How does an antibody grip a surface that mixes strand backbone, charges of both signs and nonpolar side chains? That is the problem posed by this site on a bacterial fluoroacetyl-CoA-specific thioesterase-like domain-containing protein. Polar groups that lose their water on binding need new partners, while nonpolar ones need a close fit. Every structure here is modelled, and every outcome is a prediction drawn from the modelled interface, not a measurement.

Target sequence: MRPGLKVGLTVDMPARVERHMKPHLQGQVKHPLYATWAMVYHMETVSRMLLAPYLEAHEEAVGGGVLVKHLRPARVGAPLHVVARLVRVRGGRVYTRTEVHSRGRKLGEGSVLQVVMTRSRFAKLLKEAR

Starting antibody Fv: VH: QVQLQESGPGLVKPSETLSLTCTVSGFGNRISFMHWVRQAPGKGLEWLGVINFNGYTKYNTPFTSRLTISVDTSKNQFSLKLSSVTAADTAVYYCARNRSWYFAHWGQGTLVTVSS VL: EIVLTQSPDFQSVTPKEKVTITCRASQSVMEDLHWYQQKPDQSPKLLIKHANQLDSGIPSRFSGSGSGTDFTLTINSLEAEDAATYYCQQQYGSPTTFGQGTKLEIK

Predicted complex (target, then binder):
């Protein structure tokens, strides 16, 4: 990883609850509300945006885990503000704390783990995936 | 603690390219979306375009053929180039940080005059 | 494109009076209409976000209301320092747009 990836680094992004970001559950749910799976997607996206500039050409990062608390609902169409803060880097493990807000209200909070490895190591993991 | 500063030449000749830089300062702050807005003397605000951290751009329709917005992540800098300028491009140019689809932070602005 | 139309274009006002500025959107923007103040030779300054949320450090004499297409900025007791041009803005739809501005002058 390139130098400059330090604890306290933050990234934020605007997003919007898109029509497809509602609960699907194989068609069982039609609620026009921001789904937890979409919140996880946003938390991972902003966390990747924080890390990406520090990856070297021979490196790849994969998701290692996500913890999420979905605290408040939001409707489809709601504006979002998604934030990641770097809280720890240990070897190839990068930990971010994340929050999602809409119109000044916190909708959720979470933690994201990303694992940085060489592309050759990643290729070995692909062979192990069945 | 984010601070935005526009810089570039204040005078540009007609038909040439206007080139500006927006420098972002503030330790630990990274801007995911940066917008450019201009204001002709005595006129209103006009949105020019946006770039995200990944280099994805969107331009206001009248400017799509002349406008290029870019980012240098190593310098934490955003750049604007507007080609084939005329006197109508004389304006104060602002960079502005987007937060939840409103402009929370604005640079001080830099006046660019297009004149022979 | 969502057109924002402000009214009035210009208003001369007396200190301590109530001032009302309107912004009308050509399509619904839900609550996502924002207001800026711009004093001469200065950058725009955010006043109100999401129709009615006062930004940090903005005096309580400023307030906003509305949803959908019709929005209002109110200054309850005008002060001399409030002489400025006021803009509404939306980024609910693409592209982002501004109203044409409302200039307030003090008598």
């Amino acid at each position: 990883m390139r130098p400059g990836l330090k604890v306290g680094l933050t990234v934020d992004m605007p997003a919007r609850v898109e029509r497809h970001m509602k609960p699907h559950l194989q068609g069982q749910v039609k609620h026009p509300l921001y789904a937890t799976w979409a919140m996880v997607y946003h938390m991972e996206t902003v966390s990747r945006m924080l890390l990406a500039p520090y990856l070297e050409a021979h490196e790849e990062a994969v998701g290692g885990g996500v913890l999420v608390k979905h605290l408040r609902p939001a409707r489809v169409g709601a504006p979002l503000h998604v934030v990641a803060r770097l809280v720890r880097v240990r070897g190839g493990r990068v930990y971010t704390r994340t929050e999602v807000h809409s119109r000044g209200r916190k909708l959720g909070e979470g933690s994201v783990l990303q694992v940085v490895m060489t592309r050759s190591r990643f290729a070995k993991l692909l062979k192990e995936a069945r | 603690q984010v601070q935005l500063q526009e810089s570039g030449p204040g005078l540009v000749k007609p038909s040439e390219t206007l080139s500006l830089t927006c420098t972002v300062s503030g330790f630990g702050n990274r801007i995911s979306f940066m917008h450019w807005v201009r204001q002709a003397p005595g006129k209103g605000l006009e949105w020019l375009g946006v770039i995200n951290f990944n280099g994805y751009t969107k331009y206001n329709t009248p400017f799509t053929s002349r406008l290029t917005i870019s980012v240098d992540t190593s310098k934490n800098q955003f750049s604007l180039k507007l080609s084939s300028v005329t006197a109508a491009d004389t304006a104060v140019y602002y960079c502005a940080r987007n937060r939840s689809w409103y402009f929370a932070h604005w640079g001080q602005g830099t006046l660019v005059t297009v004149s022979s | 494109e969502i057109v924002l139309t402000q009214s009035p274009d210009f208003q001369s006002v007396t200190p301590k009076e109530k001032v009302t500025i309107t912004c009308r959107a050509s399509q619904s923007v839900m609550e996502d209409l924002h207001w800026y103040q711009q004093k001469p030779d200065q950058s725009p300054k955010l006043l109100i976000k999401h129709a009615n949320q006062l930004d940090s450090g903005i005096p309580s004499r400023f307030s906003g209301s509305g949803s959908g297409t019709d929005f209002t900025l109110t200054i309850n007791s005008l002060e001399a320092e409030d002489a400025a041009t006021y803009y509404c803005q939306q980024q609910y739809g693409s592209p982002t747009t501004f109203g044409q501005g409302t200039k307030l002058e003090i008598k």

Binder residues carry H: for the heavy chain or L: for the light chain, and target residues have no prefix. Numbering is sequential along each chain. Each mutant is made from, and compared with, the current lead, initially the starting design.

Mutant 1 combines H:Phe33Lys, H:Arg99Tyr and L:Glu31Gln. H:Phe33 rests against Pro14, H:Arg99 lies against His81, and L:Glu31 forms a salt bridge with Arg103. The set is expected to make little difference and is not kept. The lysine still meets Pro14, the tyrosine touches Asp12 and hydrogen-bonds to His81, and the glutamine contacts Arg103 without a charge pair. Gains and losses may cancel.

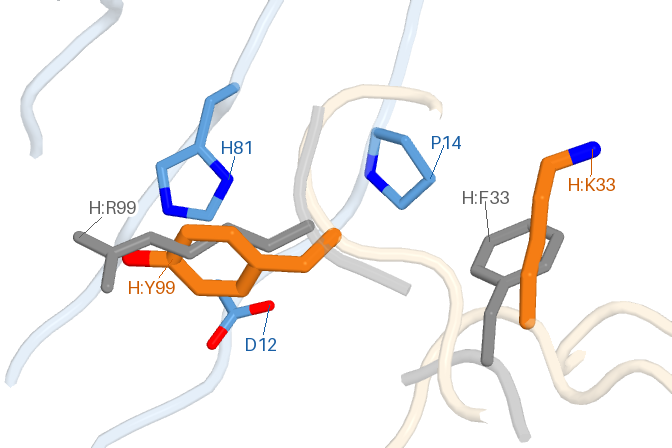
H:Arg99Tyr and H:Phe33Lys are shown with old side chains in gray, new ones in orange, and target residues Asp12, Pro14 and His81 in blue. The close-ups each come from a single predicted structure, whose polar contacts are dashed; some don't hold up in repeat predictions, and the text doesn't count them.

Mutant 2 makes the change H:Ile31Arg in CDR-H1, where the isoleucine has no consistent contact with the target. This is expected to hurt badly, and the current lead stands. The mutant cannot be placed reliably on the target, so there are no contacts to explain the result.

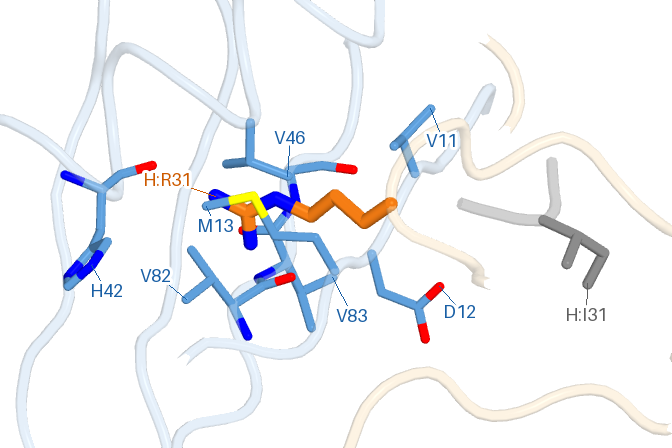
H:Ile31Arg is overlaid on the earlier design's pose, near Val11, Asp12, Met13 and Val82.

In mutant 3, L:Asp32Lys replaces a CDR-L1 aspartate that touches Pro79 and pairs with Arg103. The change is expected to hurt severely and is dropped. No dependable complex emerges, but a plausible cause is that lysine turns an attraction to Arg103 into a repulsion.

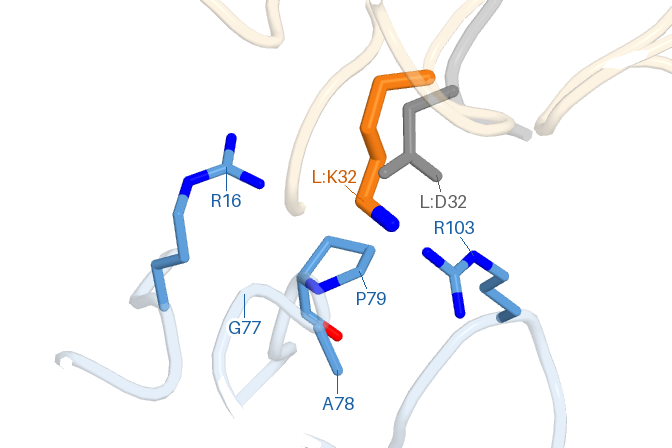
L:Asp32Lys is superimposed on the earlier design's pose, beside Arg16, Pro79 and Arg103.

Mutant 4 carries H:Phe33Pro, exchanging the aromatic ring that lies against Pro14. It is expected to help and becomes the current lead. Proline touches both Asp12 and Pro14, and the contacts of CDR-H1 shift around it. H:Asn29 gains a backbone-to-backbone hydrogen bond with Thr10, while H:Arg30 trades its contact with Val11 for one with Thr10 and a salt bridge to Asp12. H:Gly28 loses a hydrogen bond to Thr10, and H:Ser32 loses one to the Asp12 backbone. Proline restricts backbone rotation, so it may favor a loop shape that fits this target strand.

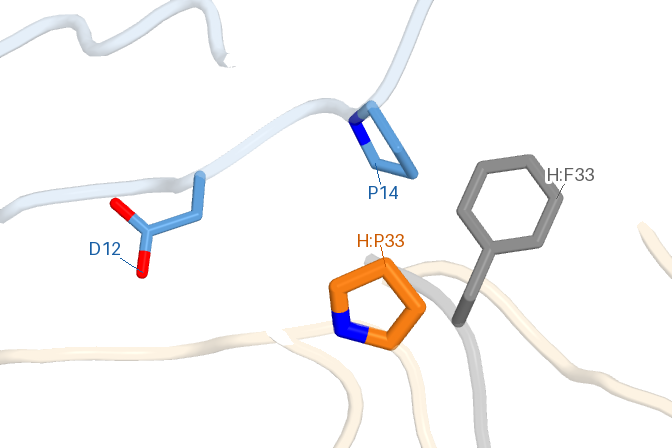
H:Phe33Pro is shown with Asp12 and Pro14.

Mutant 5 introduces H:Ser100Glu in CDR-H3, where the serine touches His81 and hydrogen-bonds to it. The change is expected to help, and it joins H:Pro33 in the current lead. Glutamate lies along Leu80, His81 and Ser102 and hydrogen-bonds to the backbone of Arg103, as L:Gln53 ceases to do so. Elsewhere, H:Arg30 gains a hydrogen bond to His81, H:Pro33 reaches Met13 and H:Phe53 reaches Met49. The longer side chain probably spans a gap that serine cannot, though the gains elsewhere may also count.

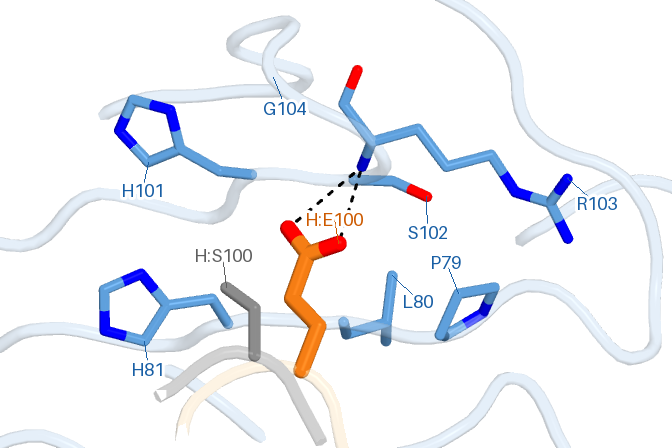
H:Ser100Glu is shown among Leu80, His81, Ser102 and Arg103.

Mutant 6 is H:Trp101Phe. The tryptophan covers Pro14, Ala15, Arg16 and Pro79 and hydrogen-bonds to the Ala15 backbone. Little effect is expected, and the current lead keeps tryptophan. Phenylalanine covers the same residues without the hydrogen bond, suggesting that the aromatic surface matters more than the indole NH.

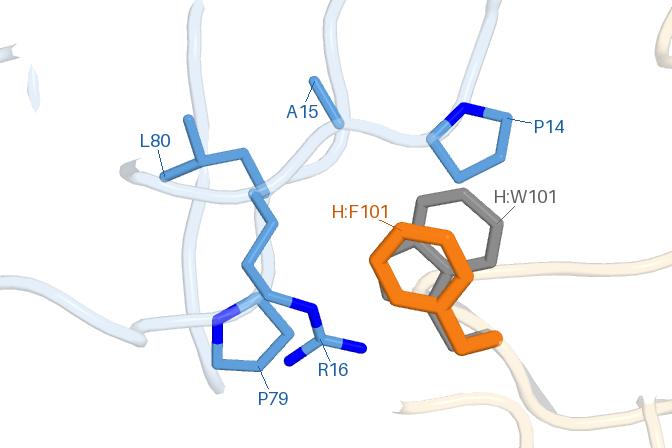
H:Trp101Phe appears with Pro14, Ala15, Arg16 and Pro79.

With H:Asn52Met, mutant 7 alters a CDR-H2 residue that sits against Met49 on a target helix. It is expected neither to help nor to hurt and is set aside. Methionine also meets Met49, and H:Asn29 loses a contact with Gly8. The more hydrophobic side chain apparently finds nothing further to grip.

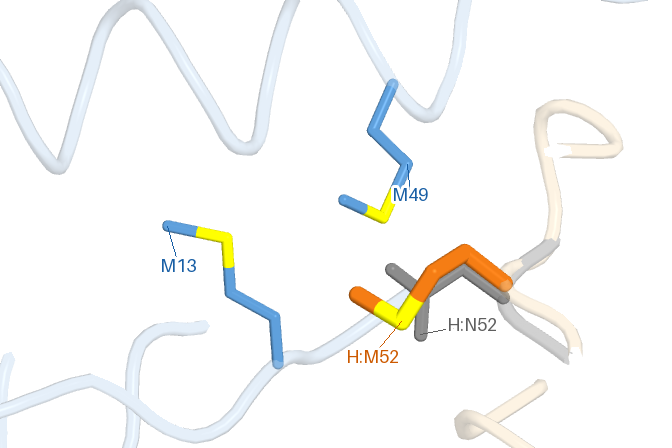
H:Asn52Met is shown near Met13 and Met49.

Mutant 8 reverses a charge with H:Arg99Glu, at a residue that leans on His81. The expected effect is about neutral, so arginine stays. Glutamate only grazes Pro14. Among other shifts, H:Arg30 loses its hydrogen bond to His81 but gains packing against Asp12, and H:Glu100 reaches Pro79. Tolerance of either charge suggests that H:Arg99 contributes little.

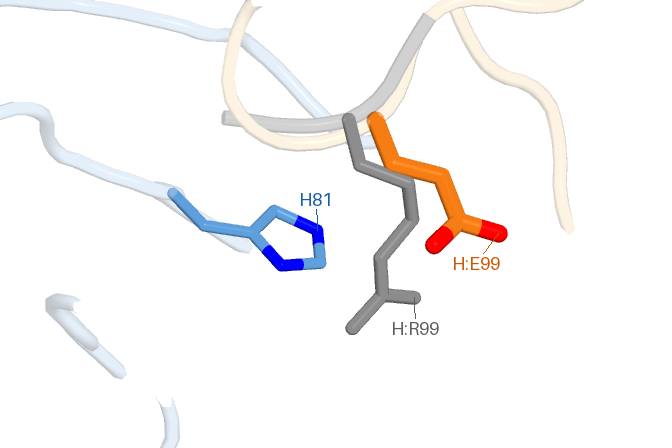
H:Arg99Glu is drawn with His81.

In mutant 9, H:Ser32Asp replaces a hydroxyl that hydrogen-bonds to Asp12. This is expected to hurt greatly and is not carried forward. The new carboxylate sits close to that of Asp12, and contacts with Leu9, Met13 and Leu80 disappear across the heavy-chain loops. Exchanging a hydrogen bond for repulsion between like charges is the likely cause.

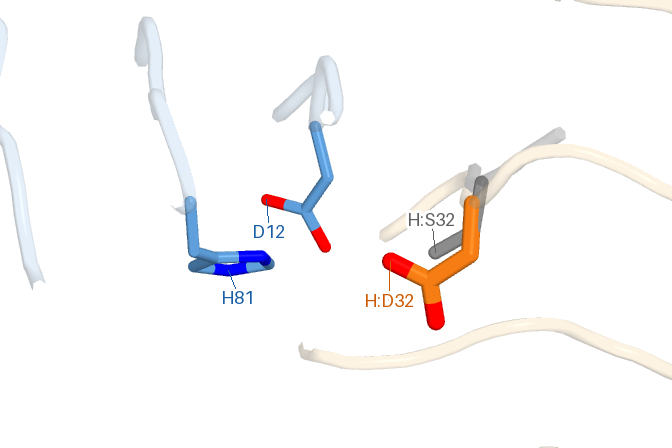
H:Ser32Asp is shown beside Asp12 and His81.

Mutant 10, L:Glu31Asp, shortens a side chain that forms a salt bridge with Arg103. Predicted binding is essentially unchanged, and glutamate is retained. Aspartate makes the same bridge, so either length of acid seems to serve.

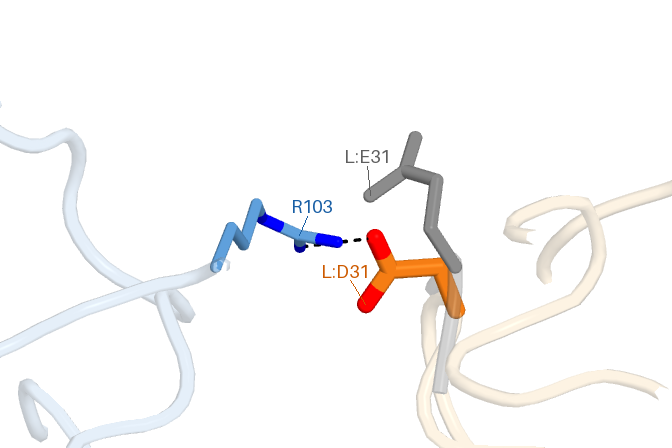
L:Glu31Asp appears with Arg103.

Mutant 11 applies H:Asn52His to the asparagine beside Met49. No real difference is expected, leaving the current lead in place. Histidine keeps that contact and adds none, as methionine does, which points to a permissive position.

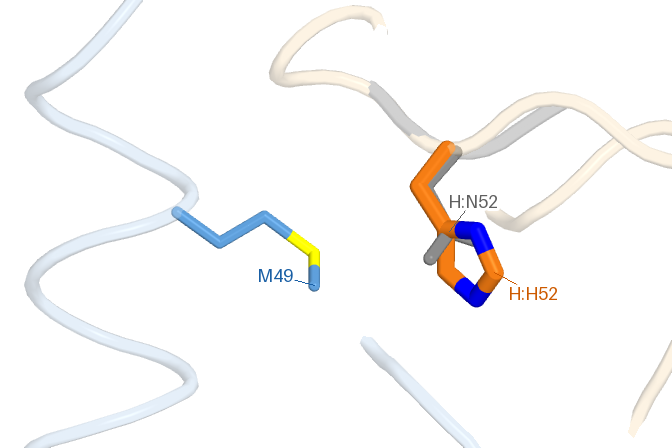
H:Asn52His is drawn with Met49.

Mutant 12 combines H:Asn29Gln, H:Ser32Arg and H:Glu100Trp. H:Asn29 touches Gly8 and pairs with the Thr10 backbone, and H:Ser32 hydrogen-bonds to Asp12. H:Glu100 contacts Leu80, His81, Ser102 and the Arg103 backbone. Together the changes are expected to hurt badly, and none is kept.

The new contacts look reasonable. Glutamine adds Leu9 and a hydrogen bond to the Val7 backbone, arginine forms a salt bridge with Asp12, and tryptophan touches Gly104 and hydrogen-bonds to His81. However, the glutamate's bond to Arg103 is gone, as are the H:Arg30 bond to His81 and the contacts of H:Pro33 with Met13 and H:Phe53 with Leu9. Larger side chains may disturb the fit, but no single change can be blamed.

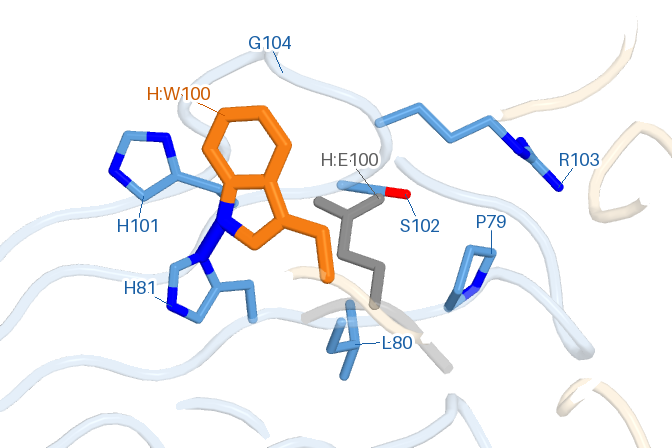
H:Glu100Trp is shown among Leu80, His81, Arg103 and Gly104.

Mutant 13 brings together H:Phe53Tyr, L:Glu31Pro and L:Asp32Trp. H:Phe53 nestles among Leu9, Val11, Met49, Leu50, Pro53 and Tyr54. In the current lead, L:Glu31 pairs with Arg103 and L:Asp32 with Arg16. The combination is expected to hurt severely and is discarded. Modelling gives no trustworthy placement. Removing both acids that face the target's arginines is a plausible cause, though it cannot be separated from the added hydroxyl or from a change in loop shape.

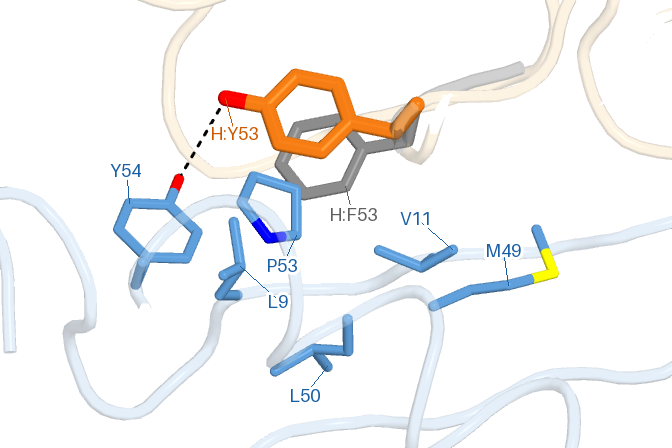
H:Phe53Tyr is shown with Leu9, Val11, Met49, Leu50, Pro53 and Tyr54.

Mutant 14 installs aliphatic side chains through H:Ser32Ile, H:Asn52Leu and H:Arg99Ile. The serine hydrogen-bonds to Asp12, the asparagine touches Met49 and the arginine touches His81. These changes are expected to hurt a great deal, so the current lead remains. Each new residue meets the same partner, but the hydrogen bond to Asp12 is lost, along with contacts to Met13 and Leu80 elsewhere. Because the other two positions tolerate single replacements, suspicion falls on H:Ser32Ile, although it is not tested alone.

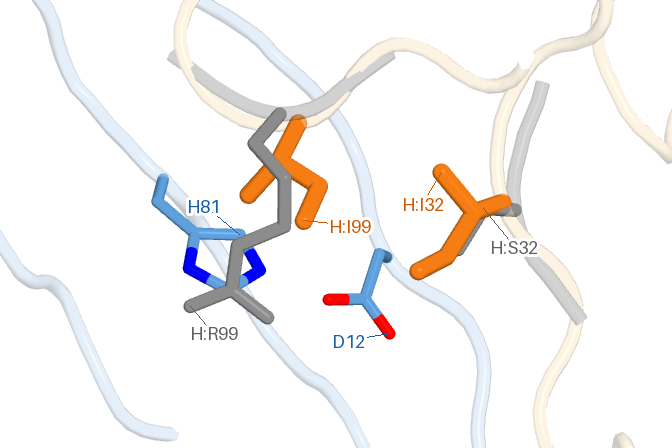
H:Arg99Ile and H:Ser32Ile appear with Asp12 and His81.

Mutant 15 carries H:Ile31Arg, H:Trp101Phe and L:Met30Gln. H:Ile31 now makes backbone-to-backbone hydrogen bonds with Thr10 and Asp12. H:Trp101 covers Pro14, Ala15, Arg16 and Pro79 and bonds to the Ala15 backbone, while L:Met30 touches Gly77. The set is expected to help, and all three changes enter the current lead.

The contacts do not explain the gain. Each new residue keeps its predecessor's partners, while the Ala15 hydrogen bond and the H:Asn29 contact with Gly8 are lost. H:Trp101Phe alone is about neutral in mutant 6, so the benefit may come from the other changes or from the combination. H:Ile31Arg is expected to hurt badly in the starting design, and its acceptance here may reflect the altered setting, including H:Pro33.

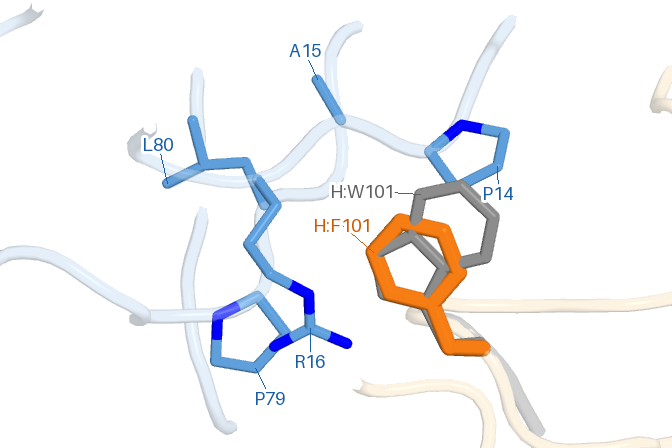
H:Trp101Phe is drawn among Pro14, Ala15, Arg16, Pro79 and Leu80.

Mutant 16 combines H:Phe53Tyr, H:Asn54Ser and H:Phe101Ile. H:Phe53 occupies the nonpolar patch around Leu9, Leu50 and Pro53, H:Asn54 touches Met49, and H:Phe101 covers Pro14, Ala15, Arg16 and Pro79. This mutant is expected to hurt and is not adopted. Tyrosine gains a hydrogen bond to Tyr54 but loses Leu9 and Leu50, serine still meets Met49, and isoleucine reaches only Pro79. Reduced packing at either aromatic position, or both, probably accounts for the decline.

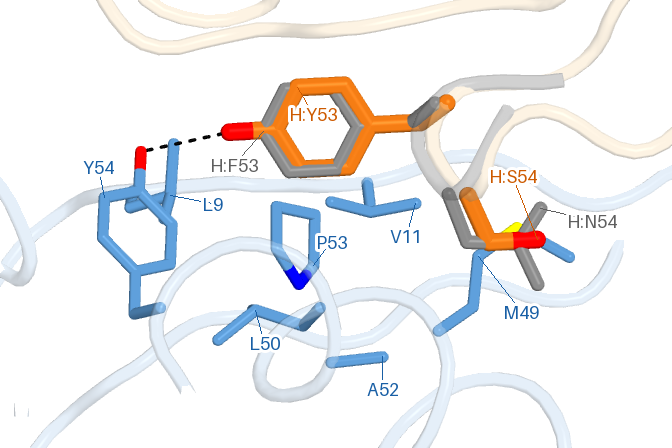
H:Phe53Tyr and H:Asn54Ser are shown near Leu9, Met49, Leu50 and Tyr54.

The best design overall is mutant 15, which differs from the start by H:Ile31Arg, H:Phe33Pro, H:Ser100Glu, H:Trp101Phe and L:Met30Gln. Its interface is modelled with confidence, and it is predicted to bind far better than the starting design.

Final sequence: VH: QVQLQESGPGLVKPSETLSLTCTVSGFGNRRSPMHWVRQAPGKGLEWLGVINFNGYTKYNTPFTSRLTISVDTSKNQFSLKLSSVTAADTAVYYCARNREFYFAHWGQGTLVTVSS VL: EIVLTQSPDFQSVTPKEKVTITCRASQSVQEDLHWYQQKPDQSPKLLIKHANQLDSGIPSRFSGSGSGTDFTLTINSLEAEDAATYYCQQQYGSPTTFGQGTKLEIK

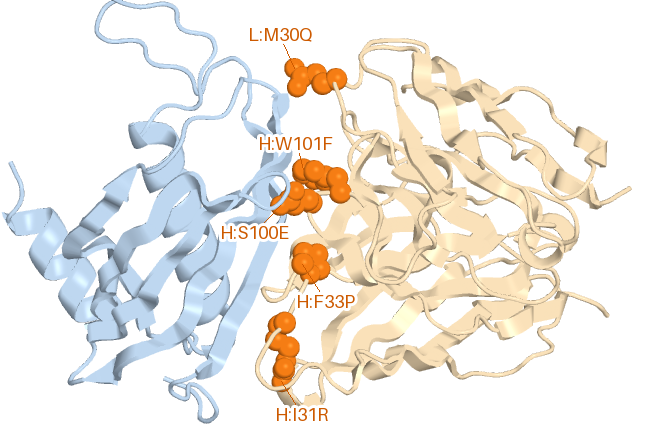
The whole final complex is shown with the target in pale blue, the binder in pale orange and the side chains that differ from the start as orange spheres.

The predictions favor a binder whose CDR-H1 runs along the target strand at Thr10 and Asp12. The backbones of H:Asn29 and H:Arg31 pair with that strand, H:Arg30 supplies a positive charge for Asp12, H:Ser32 offers it a small hydrogen-bonding group, and H:Pro33 appears to shape the loop. They also favor aromatic rings on the two nonpolar patches: H:Phe53 between Leu9 and the helical residues around Leu50, and H:Phe101 or H:Trp101 over Pro14 and Pro79. Acids complete the interface, with H:Glu100 reaching the Arg103 backbone, L:Glu31 or L:Asp31 pairing with Arg103, and L:Asp32 pairing with both Arg16 and Arg103.

There is room for variation at H:Asn52 and H:Arg99. The clearest things to avoid are like charges, namely an acid in place of H:Ser32 or a base in place of L:Asp32. On the weaker evidence of combined changes, the predictions also disfavor bulky replacements for H:Ser32 or H:Glu100, tyrosine in place of H:Phe53, and loss of the ring at H:Phe101.